# Mutations in a minibinder against bursicon beta

The target was bursicon beta from Arachnida.

Target sequence: MPSNSKKPSLIWWWSILTLSLAYCREHNEQDEELAQVVAKGSEAVCETLPSTIQVAKEEYDDLGNVVRSCEGTIGVTKCEGTCNSQIQPSVVTPTGFLKECHCCRETWMRQREILLTDCYTQDGKRIFGQQGTMVIHLKEPEACACHKCGL

Starting binder sequence: NVYKLDKNNQAKDKNGNLITVVFQKDEDDDDIVVLKVFQLKKGEPPGFAEVVFSTEIDLKDDDKDEEEFEFEFDGEKYKIIVDKDGNIKIEQ

In silico complex, binder last:
């Protein structure tokens, strides 16, 4: 096609747009990645996926001294994926460009209670019993989608 | 089956799951303690325990020698028995 046409409108347009997207991504990554972005230009992939993190929490007394430190490796969720972005010239913006960037991020957060079972004194001595556990709260993504970056 | 908690406030149930019982003080009311039960399924890493039961206990005068709580998880029924001294037994 498209150079055989008198009007390489949409296809030519897409070629220009993909060059701008490639600049937002690693410019030096080759034409294969650029072609892949063009193929995905109408479709975004953003998922909520399982992950693990290492957590450590310190508990302080009224004087600010560390009373104990608890730790653990916990399972959480994360947002991961790719979202569409573009930048094009504009005569109506102060910057000369119209930017549209989307990021894979949370739509909803949920709160979880996590049990840490490895607690230690300041000297590194293992604590047992009720003080040998600590309940912490964290928020994690419940749902993820493409949203505007920076907001 | 009847299980007593070990020194880590933990017991294994009949399926090998690790059960941990925790008491948390209520920040707004010194007479309230929240009892929480965490369960770690057999074979899962320690940080993957989930809350399977939670209830409030009023420390203000109670005529009962023991309190009993029932909950169900994964099709199994559990009973937690807490005495006035804070000793805990778990029945399945």
């Amino acid at each position: 096609m498209p150079s055989n046409s008198k009007k390489p409108s949409l296809i030519w347009w897409w070629s220009i747009l993909t060059l701008s997207l490639a600049y937002c991504r690693e410019h030096n990554e080759q034409d294969e990645e650029l072609a892949q972005v063009v193929a995905k230009g109408s479709e975004a992939v953003c998922e909520t996926l399982p992950s693990t993190i290492q957590v450590a929490k310190e508990e302080y007394d009224d004087l600010g001294n560390v009373v104990r430190s608890c730790e653990g490796t916990i399972g959480v969720t994360k947002c991961e994926g790719t979202c569409n972005s573009q930048i094009q010239p504009s005569v109506v913006t102060p910057t000369g460009f119209l930017k549209e960037c989307h990021c894979c991020r949370e739509t909803w957060m949920r709160q979880r209670e996590i049990l840490l079972t490895d607690c230690y004194t300041q000297d590194g001595k293992r604590i047992f019993g009720q003080q040998g556990t600590m309940v912490i709260h964290l928020k994690e993504p419940e749902a993820c989608a493409c949203h505007k970056c920076g907001l | 089956n009847v299980y007593k908690l070990d020194k880590n406030n933990q017991a294994k149930d009949k399926n090998g799951n690790l059960i941990t019982v925790v008491f948390q003080k209520d920040e707004d009311d010194d007479d309230i303690v929240v009892l929480k039960v965490f369960q770690l399924k057999k074979g899962e890493p320690p940080g993957f325990a989930e809350v399977v039961f939670s209830t409030e206990i009023d420390l203000k005068d109670d005529d009962k020698d023991e309190e009993e709580f029932e909950f169900e998880f994964d099709g199994e029924k559990y009973k937690i028995i807490v005495d006035k001294d804070g000793n805990i037994k778990i029945e399945q």

All structures and effects on binding described here were predicted by computation, and none was measured.

## Contacts around target residues E113 and T73

The first design changed the starting binder by one mutation, F to Y at position 38. F38 lay on the binder's fourth strand and rested against target E113, L115 and V135. The mutation was predicted to be severely damaging, and no reliable bound arrangement emerged. Tyrosine differs from phenylalanine by just a hydroxyl group, so the largely nonpolar surface probably offered that group too little room or no hydrogen-bonding partner. The starting sequence remained the working design.

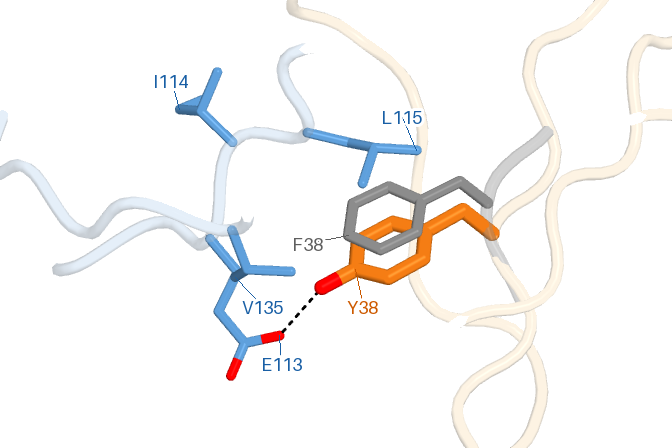
F to Y at binder position 38 beside target E113, I114, L115 and V135, with the old side chain in gray, the new one in orange and target residues in blue. Only one of the repeated predictions is pictured each time, with dashes for its possible hydrogen bonds; the text goes by what most predictions agree on, which may be fewer bonds.

Next came G to T at position 47, in a binder loop where the glycine formed a hydrogen bond with target T73, backbone to backbone. Predicted binding was much weaker, and the binder could not be placed with confidence. Glycine allows close approach and backbone angles that a branched side chain disfavors, and threonine may have taken away either freedom.

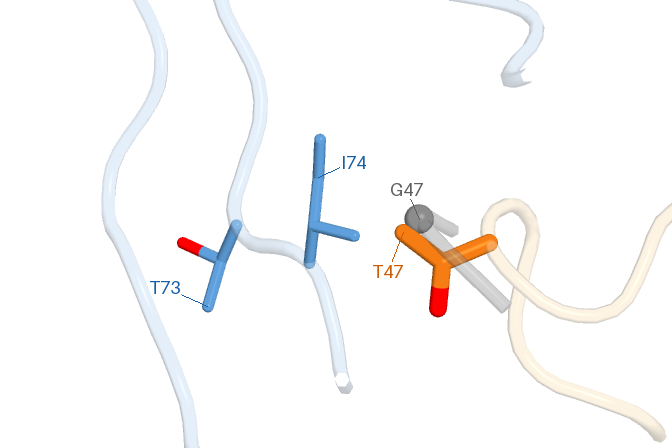
G to T at binder position 47, with target T73 and I74.

Another design combined V to I at position 21, F to D at position 38 and F to A at position 48. Binder V21, on the third strand, had a backbone hydrogen bond to target Q130. F38 covered the target's E113, L115 and V135, while F48, in the loop, lay against its T52, I74 and G75. A large loss was predicted, with no dependable complex. The mutations could not be judged separately, but removing both aromatic rings and bringing a negative charge near target E113 were plausible causes.

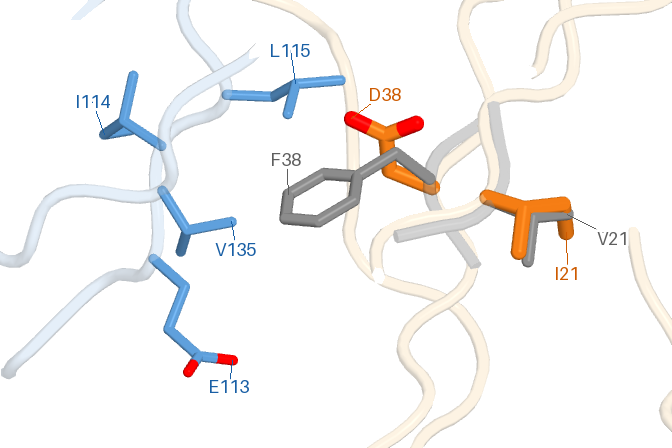
F to D at binder position 38 and V to I at position 21, overlaid on the earlier pose, with target E113, I114, L115 and V135.

## Contacts from target Q130 across to G75

F to L at position 23 altered a third-strand residue whose contact was a backbone hydrogen bond to target Q130. It was predicted to be tolerated, with essentially no change in binding. L23 kept the bond and also leaned against Q130. A main-chain interaction presumably had no need for the ring, and the working design retained F23.

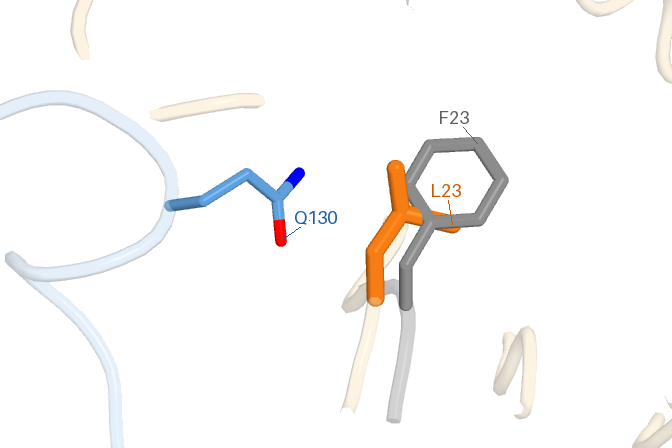
F to L at binder position 23, with target Q130.

The following design carried K to H at position 7, F to L at position 38 and F to Y at position 48. Binder K7, in a loop, lay against target F128 and made a main-chain hydrogen bond with target G129. The phenylalanines occupied their patches around target L115 and I74, respectively. The predicted effect was strongly negative, and the binder's placement became uncertain. Leucine may have filled the space at 38 poorly, or the hydroxyl at 48 may have been unwelcome, but a contribution from histidine could not be excluded.

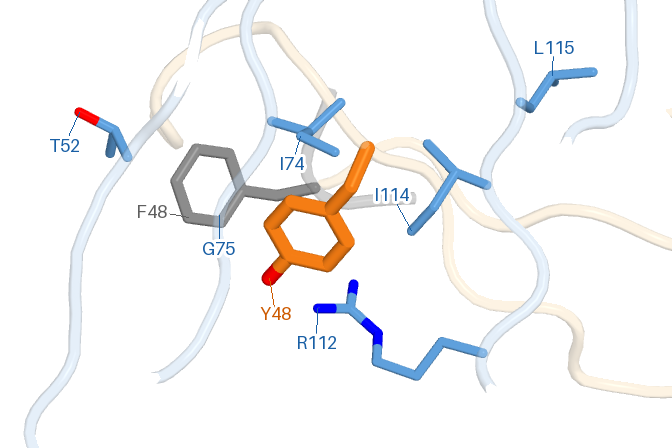
F to Y at binder position 48, overlaid on the earlier pose, with target residues including T52, I74 and G75.

Q to V at position 24 was then joined with F to Y at position 38 and F to T at position 48. Binder Q24, on the third strand, touched target V135, as did F38, and F48 met target T52, I74 and G75. Once more, predicted binding was far weaker and no convincing complex formed. Tyrosine at 38 had produced such a result alone, so this design revealed little about the other mutations.

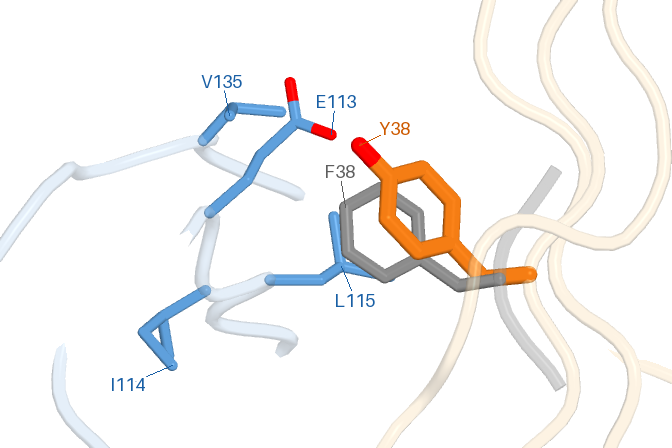
F to Y at binder position 38, with target E113, I114, L115 and V135.

A further design brought together K to M at position 7, F to L at position 23 and K to Y at position 36. Binder K7 had contacted target F128 and G129, and F23 had bonded through its backbone to target Q130. K36, on the fourth strand, had lain against target E113 and formed a salt bridge with it. The combination was predicted to be highly advantageous and became the working design.

Y36 rested on both E113 and V135 of the target, whereas M7 only grazed G129 and L23 only grazed Q130. Elsewhere, binder Q24 gained a hydrogen bond to the backbone of target V135, and binder E27 gained a salt bridge with target K57. An aromatic ring spanning the glutamate's carbon chain and the neighboring valine may have been worth more than the lost charge pair. That remained an inference, since neither M7 nor Y36 was introduced alone, although L23 by itself had made little difference.

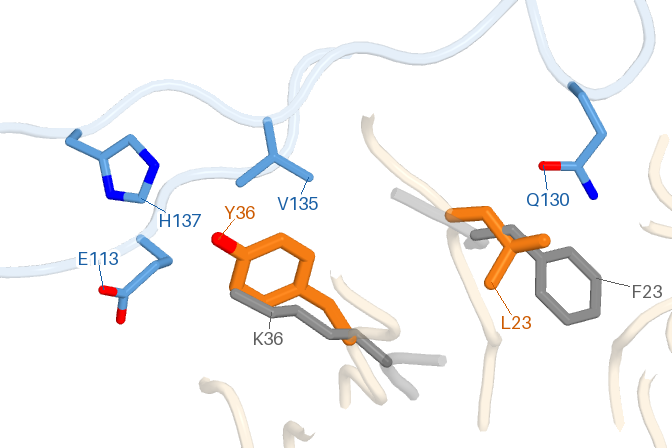
K to Y at binder position 36 and F to L at position 23, with target E113, Q130, V135 and H137.

In this background, L to N at position 23 replaced the leucine that lightly touched target Q130. A large predicted loss followed. The binder adopted a different pose, in which N23 had no persistent contact with the target. Since phenylalanine and leucine had both been accommodated, the position seemed to need a hydrophobic side chain, perhaps to hold the third strand in shape.

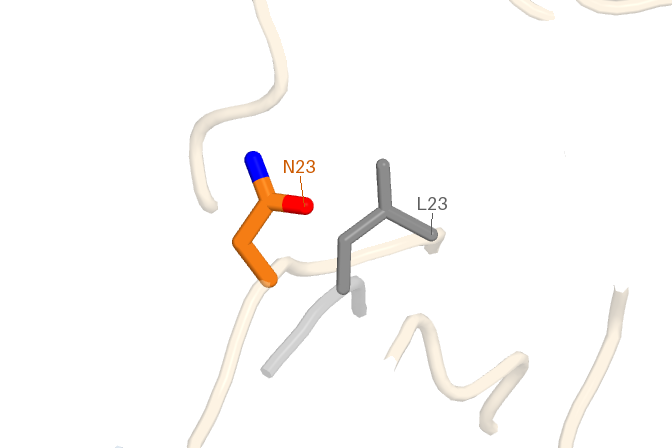
L to N at binder position 23, with the two binders superposed and no target residue near enough to draw.

The next design made three mutations: V to I at position 22, Y to K at position 36 and F to D at position 48. Binder V22, on the third strand, touched target V135, Y36 covered target E113 and V135, and F48 sat on target T52, I74 and G75. The set was predicted to be very damaging, leaving no trustworthy bound structure. Restoring lysine may have undone part of the earlier gain, but the starting binder had docked with K36. A charge on the uncharged patch at 48, or crowding at 22, therefore probably contributed.

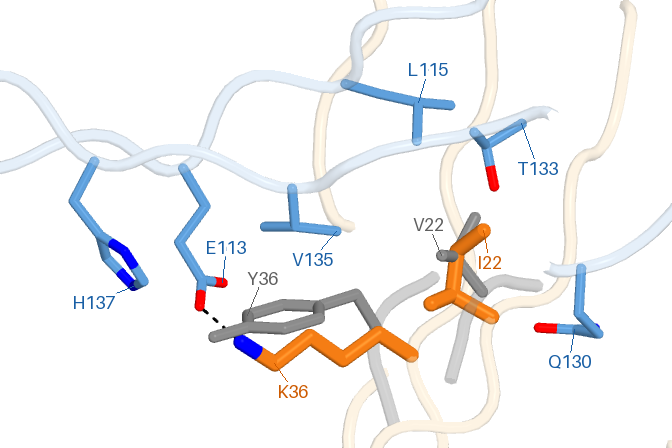
V to I at binder position 22 and Y to K at position 36, with target residues including E113, T133 and V135.

Q to V at position 24 was also tested with G to L at position 47 and F to A at position 48. In the working design, binder Q24 lay against target V135 and hydrogen-bonded to its backbone. G47 now made its main-chain bond with target G75, and F48 lay on the adjoining surface. Predicted binding dropped sharply, and the binder found no well-defined position. Valine lacked glutamine's amide, leucine could have crowded the loop, and alanine removed the ring, but their shares of the loss were unresolved.

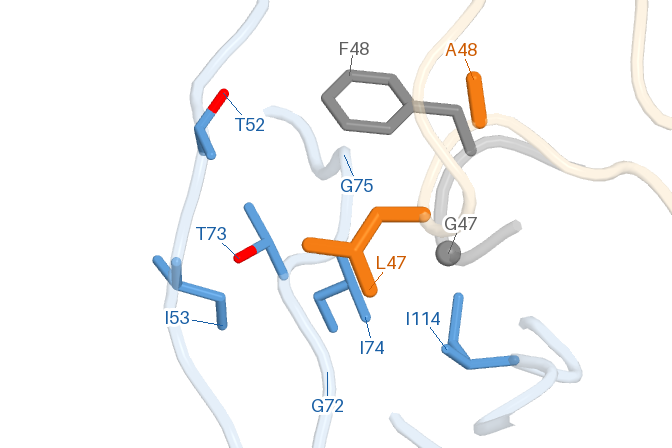
G to L at binder position 47 and F to A at position 48, overlaid on the earlier pose, with target residues including T52, T73, I74 and G75.

## The surroundings of the interface and the patch at target V135

F to Y at position 71 changed a residue on the binder's sixth strand that had no steady contact with the target. The predicted effect was positive, and this became the working design, carrying M7, L23, Y36 and Y71. The tyrosine did not engage the target either, but binder N9 gained hydrogen bonds to target Q130 and T133. A small adjustment within the binder was possible, though the contacts did not explain how it would have reached N9.

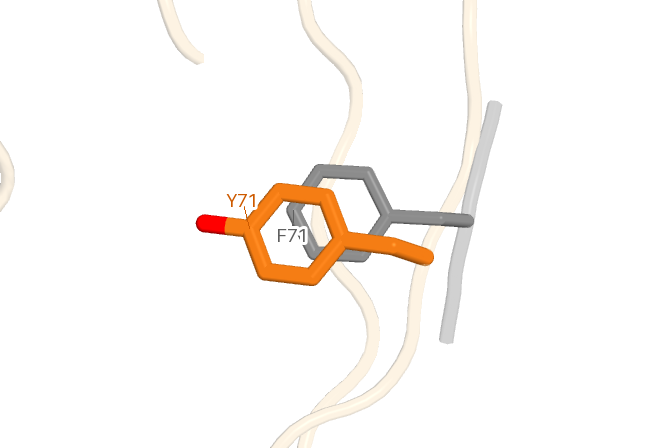
F to Y at binder position 71, with no target residue near enough to draw.

N to D at position 15, Q to M at position 39 and E to K at position 44 were introduced together. Binder N15 and E44 lay in loops and Q39 on the fourth strand, all without lasting target contacts. Predicted binding was about the same, and the mutations were not carried forward. The replacements also stayed clear of the target, which probably explained why the altered charges mattered so little.

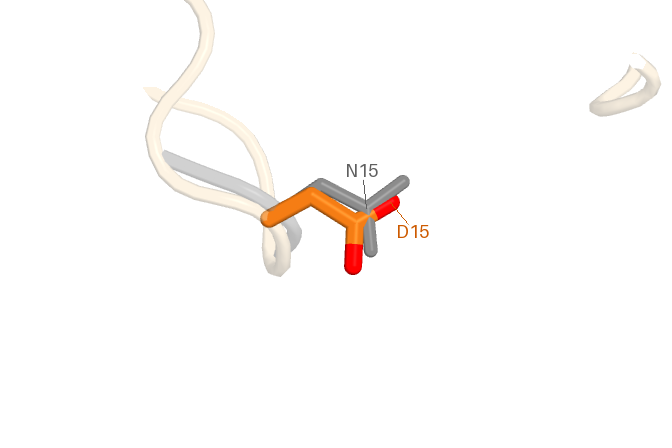
N to D at binder position 15, with the two binders superposed and no target residue within drawing range.

Y to D at position 36 exchanged the ring lying over target E113 and V135 for a short acidic side chain. The result was a large predicted loss, with no credible docking arrangement. Lysine had paired with E113 and tyrosine had covered it, whereas aspartate would be expected to repel it and offer little surface to V135.

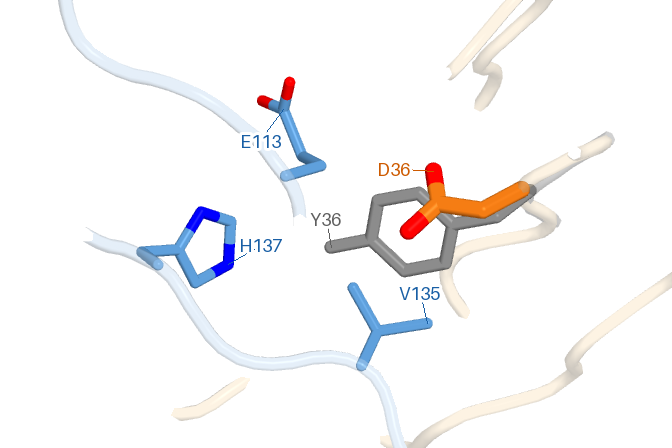
Y to D at binder position 36, overlaid on the earlier pose, with target E113, V135 and H137.

Another design combined N to D at position 15 and E to K at position 44 with F to Y at position 53, on the fifth strand. None of the original residues touched the target consistently. These mutations were predicted to be tolerated, without a gain, and were not kept. The new side chains likewise made no steady contacts, so the added hydroxyl at 53 apparently had no target surface to disturb.

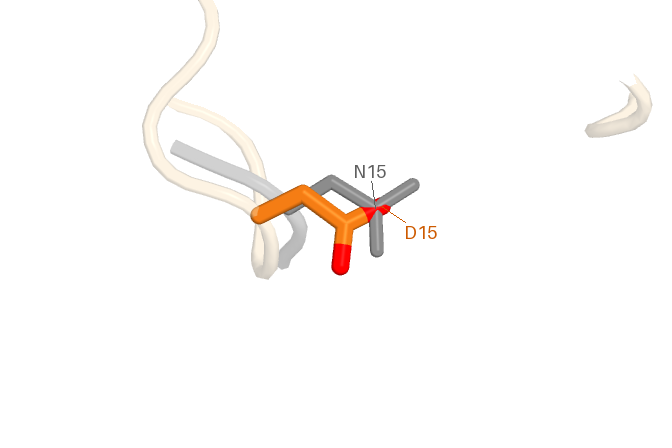
N to D at binder position 15, with no target residue close enough to show.

E to K at position 44 was then made alone, at a loop site with no regular target partner. The predicted effect was neutral. K44 found no partner either, suggesting that charge at this position was unimportant to the interface, and the working design kept E44.

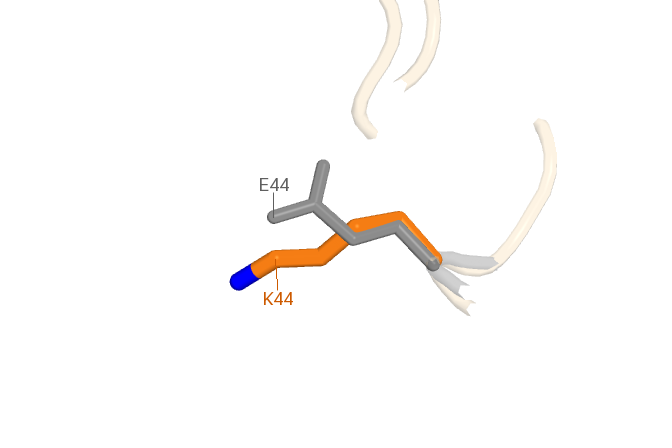
E to K at binder position 44, with no target residue near enough to draw.

V to S at position 21 altered a residue that hydrogen-bonded through its backbone to target Q130. The mutation was predicted to be strongly damaging. The binder took up another pose, and S21 had no stable target contact. Serine has the same backbone groups but is less hydrophobic and favors strands less than valine, so the side chain probably helped to position the bond, as suspected at position 23.

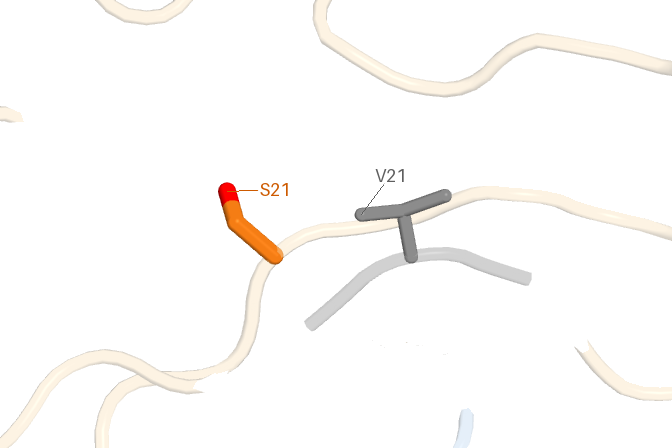
V to S at binder position 21, with the two binders superposed and no target residue close enough to show.

Q to M at position 39, next to binder F38, changed a residue with no sustained target contact. Predicted binding hardly moved, and the working design stayed as it was. M39 also remained off the target. Neighboring side chains on a strand usually point to opposite faces, which could explain why 39 was permissive while 38 was sensitive.

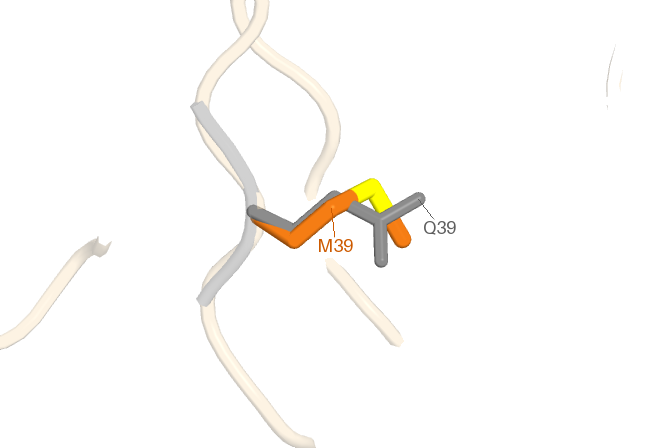
Q to M at binder position 39, with no target residue within drawing range.

V to A at position 22 shortened a side chain that rested on target V135. Predicted binding was weaker, though the loss was smaller than with serine at 21. A22 only brushed target Q130, T133 and V135. Binder N9 lost its packing against Q130 and its hydrogen bond to T133, and binder V21 lost its backbone bond to Q130. Valine's bulk probably seated the strand and so supported the polar contacts nearby.

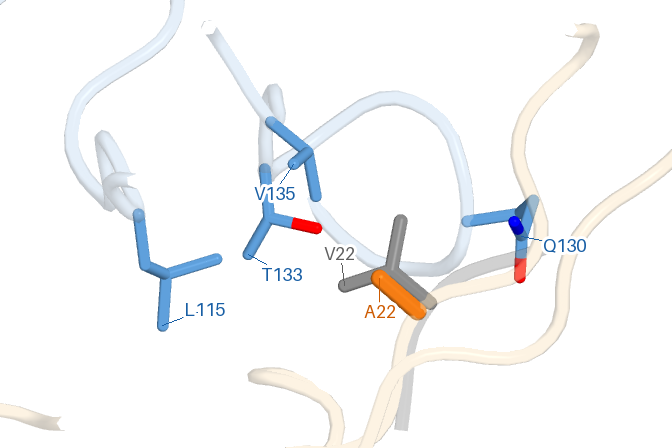
V to A at binder position 22, with target L115, Q130, T133 and V135.

## The complete interface

The best design overall carried K to M at position 7, F to L at position 23, K to Y at position 36 and F to Y at position 71. Its predicted binding was much stronger than that of the starting binder, and its interface was modelled with confidence.

Final binder sequence: NVYKLDMNNQAKDKNGNLITVVLQKDEDDDDIVVLYVFQLKKGEPPGFAEVVFSTEIDLKDDDKDEEEFEYEFDGEKYKIIVDKDGNIKIEQ

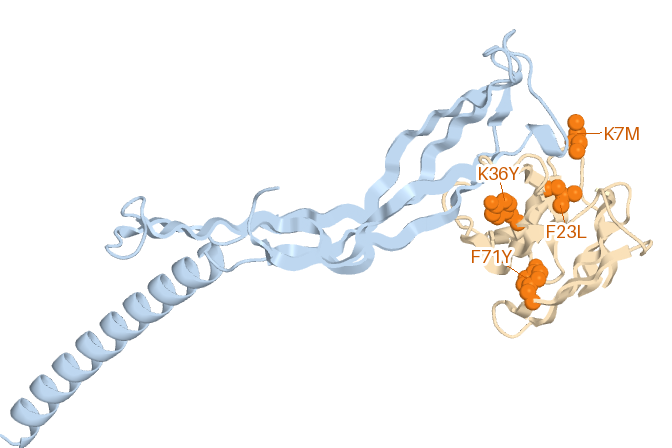
The whole final complex, with the target in pale blue, the binder in pale orange and side chains that differ from the start as orange spheres.

The predictions favored hydrophobic cover for the target surface formed by E113, I114, L115 and V135. Binder F38 spanned this patch, supported by T20, V22, Y36 and V51. Phenylalanine was preferred to tyrosine at 38, and valine to alanine at 22. Tyrosine at 36 belonged to the most advantageous combination, while aspartate there, beside target E113, was strongly disfavored.

Around target F128, G129, Q130 and T133, the predictions favored preserving hydrogen bonds. Binder M7 lay on F128 and bonded through its backbone to G129, N9 bonded to Q130 and T133, and the backbones of V21 and L23 bonded to Q130. Positions 21 and 23 appeared to need hydrophobic side chains, with small polar replacements best avoided. Binder Q24 added a bond to the backbone of target V135, and binder E27 paired with target K57, though neither was tested alone.

Near target G75, the predictions favored glycine at binder position 47 and, less certainly, phenylalanine at 48, which was only ever mutated in combination. Away from the target, binder positions 15, 39, 44 and 53 accepted the replacements tried, and tyrosine at 71 brought a predicted gain without a direct contact.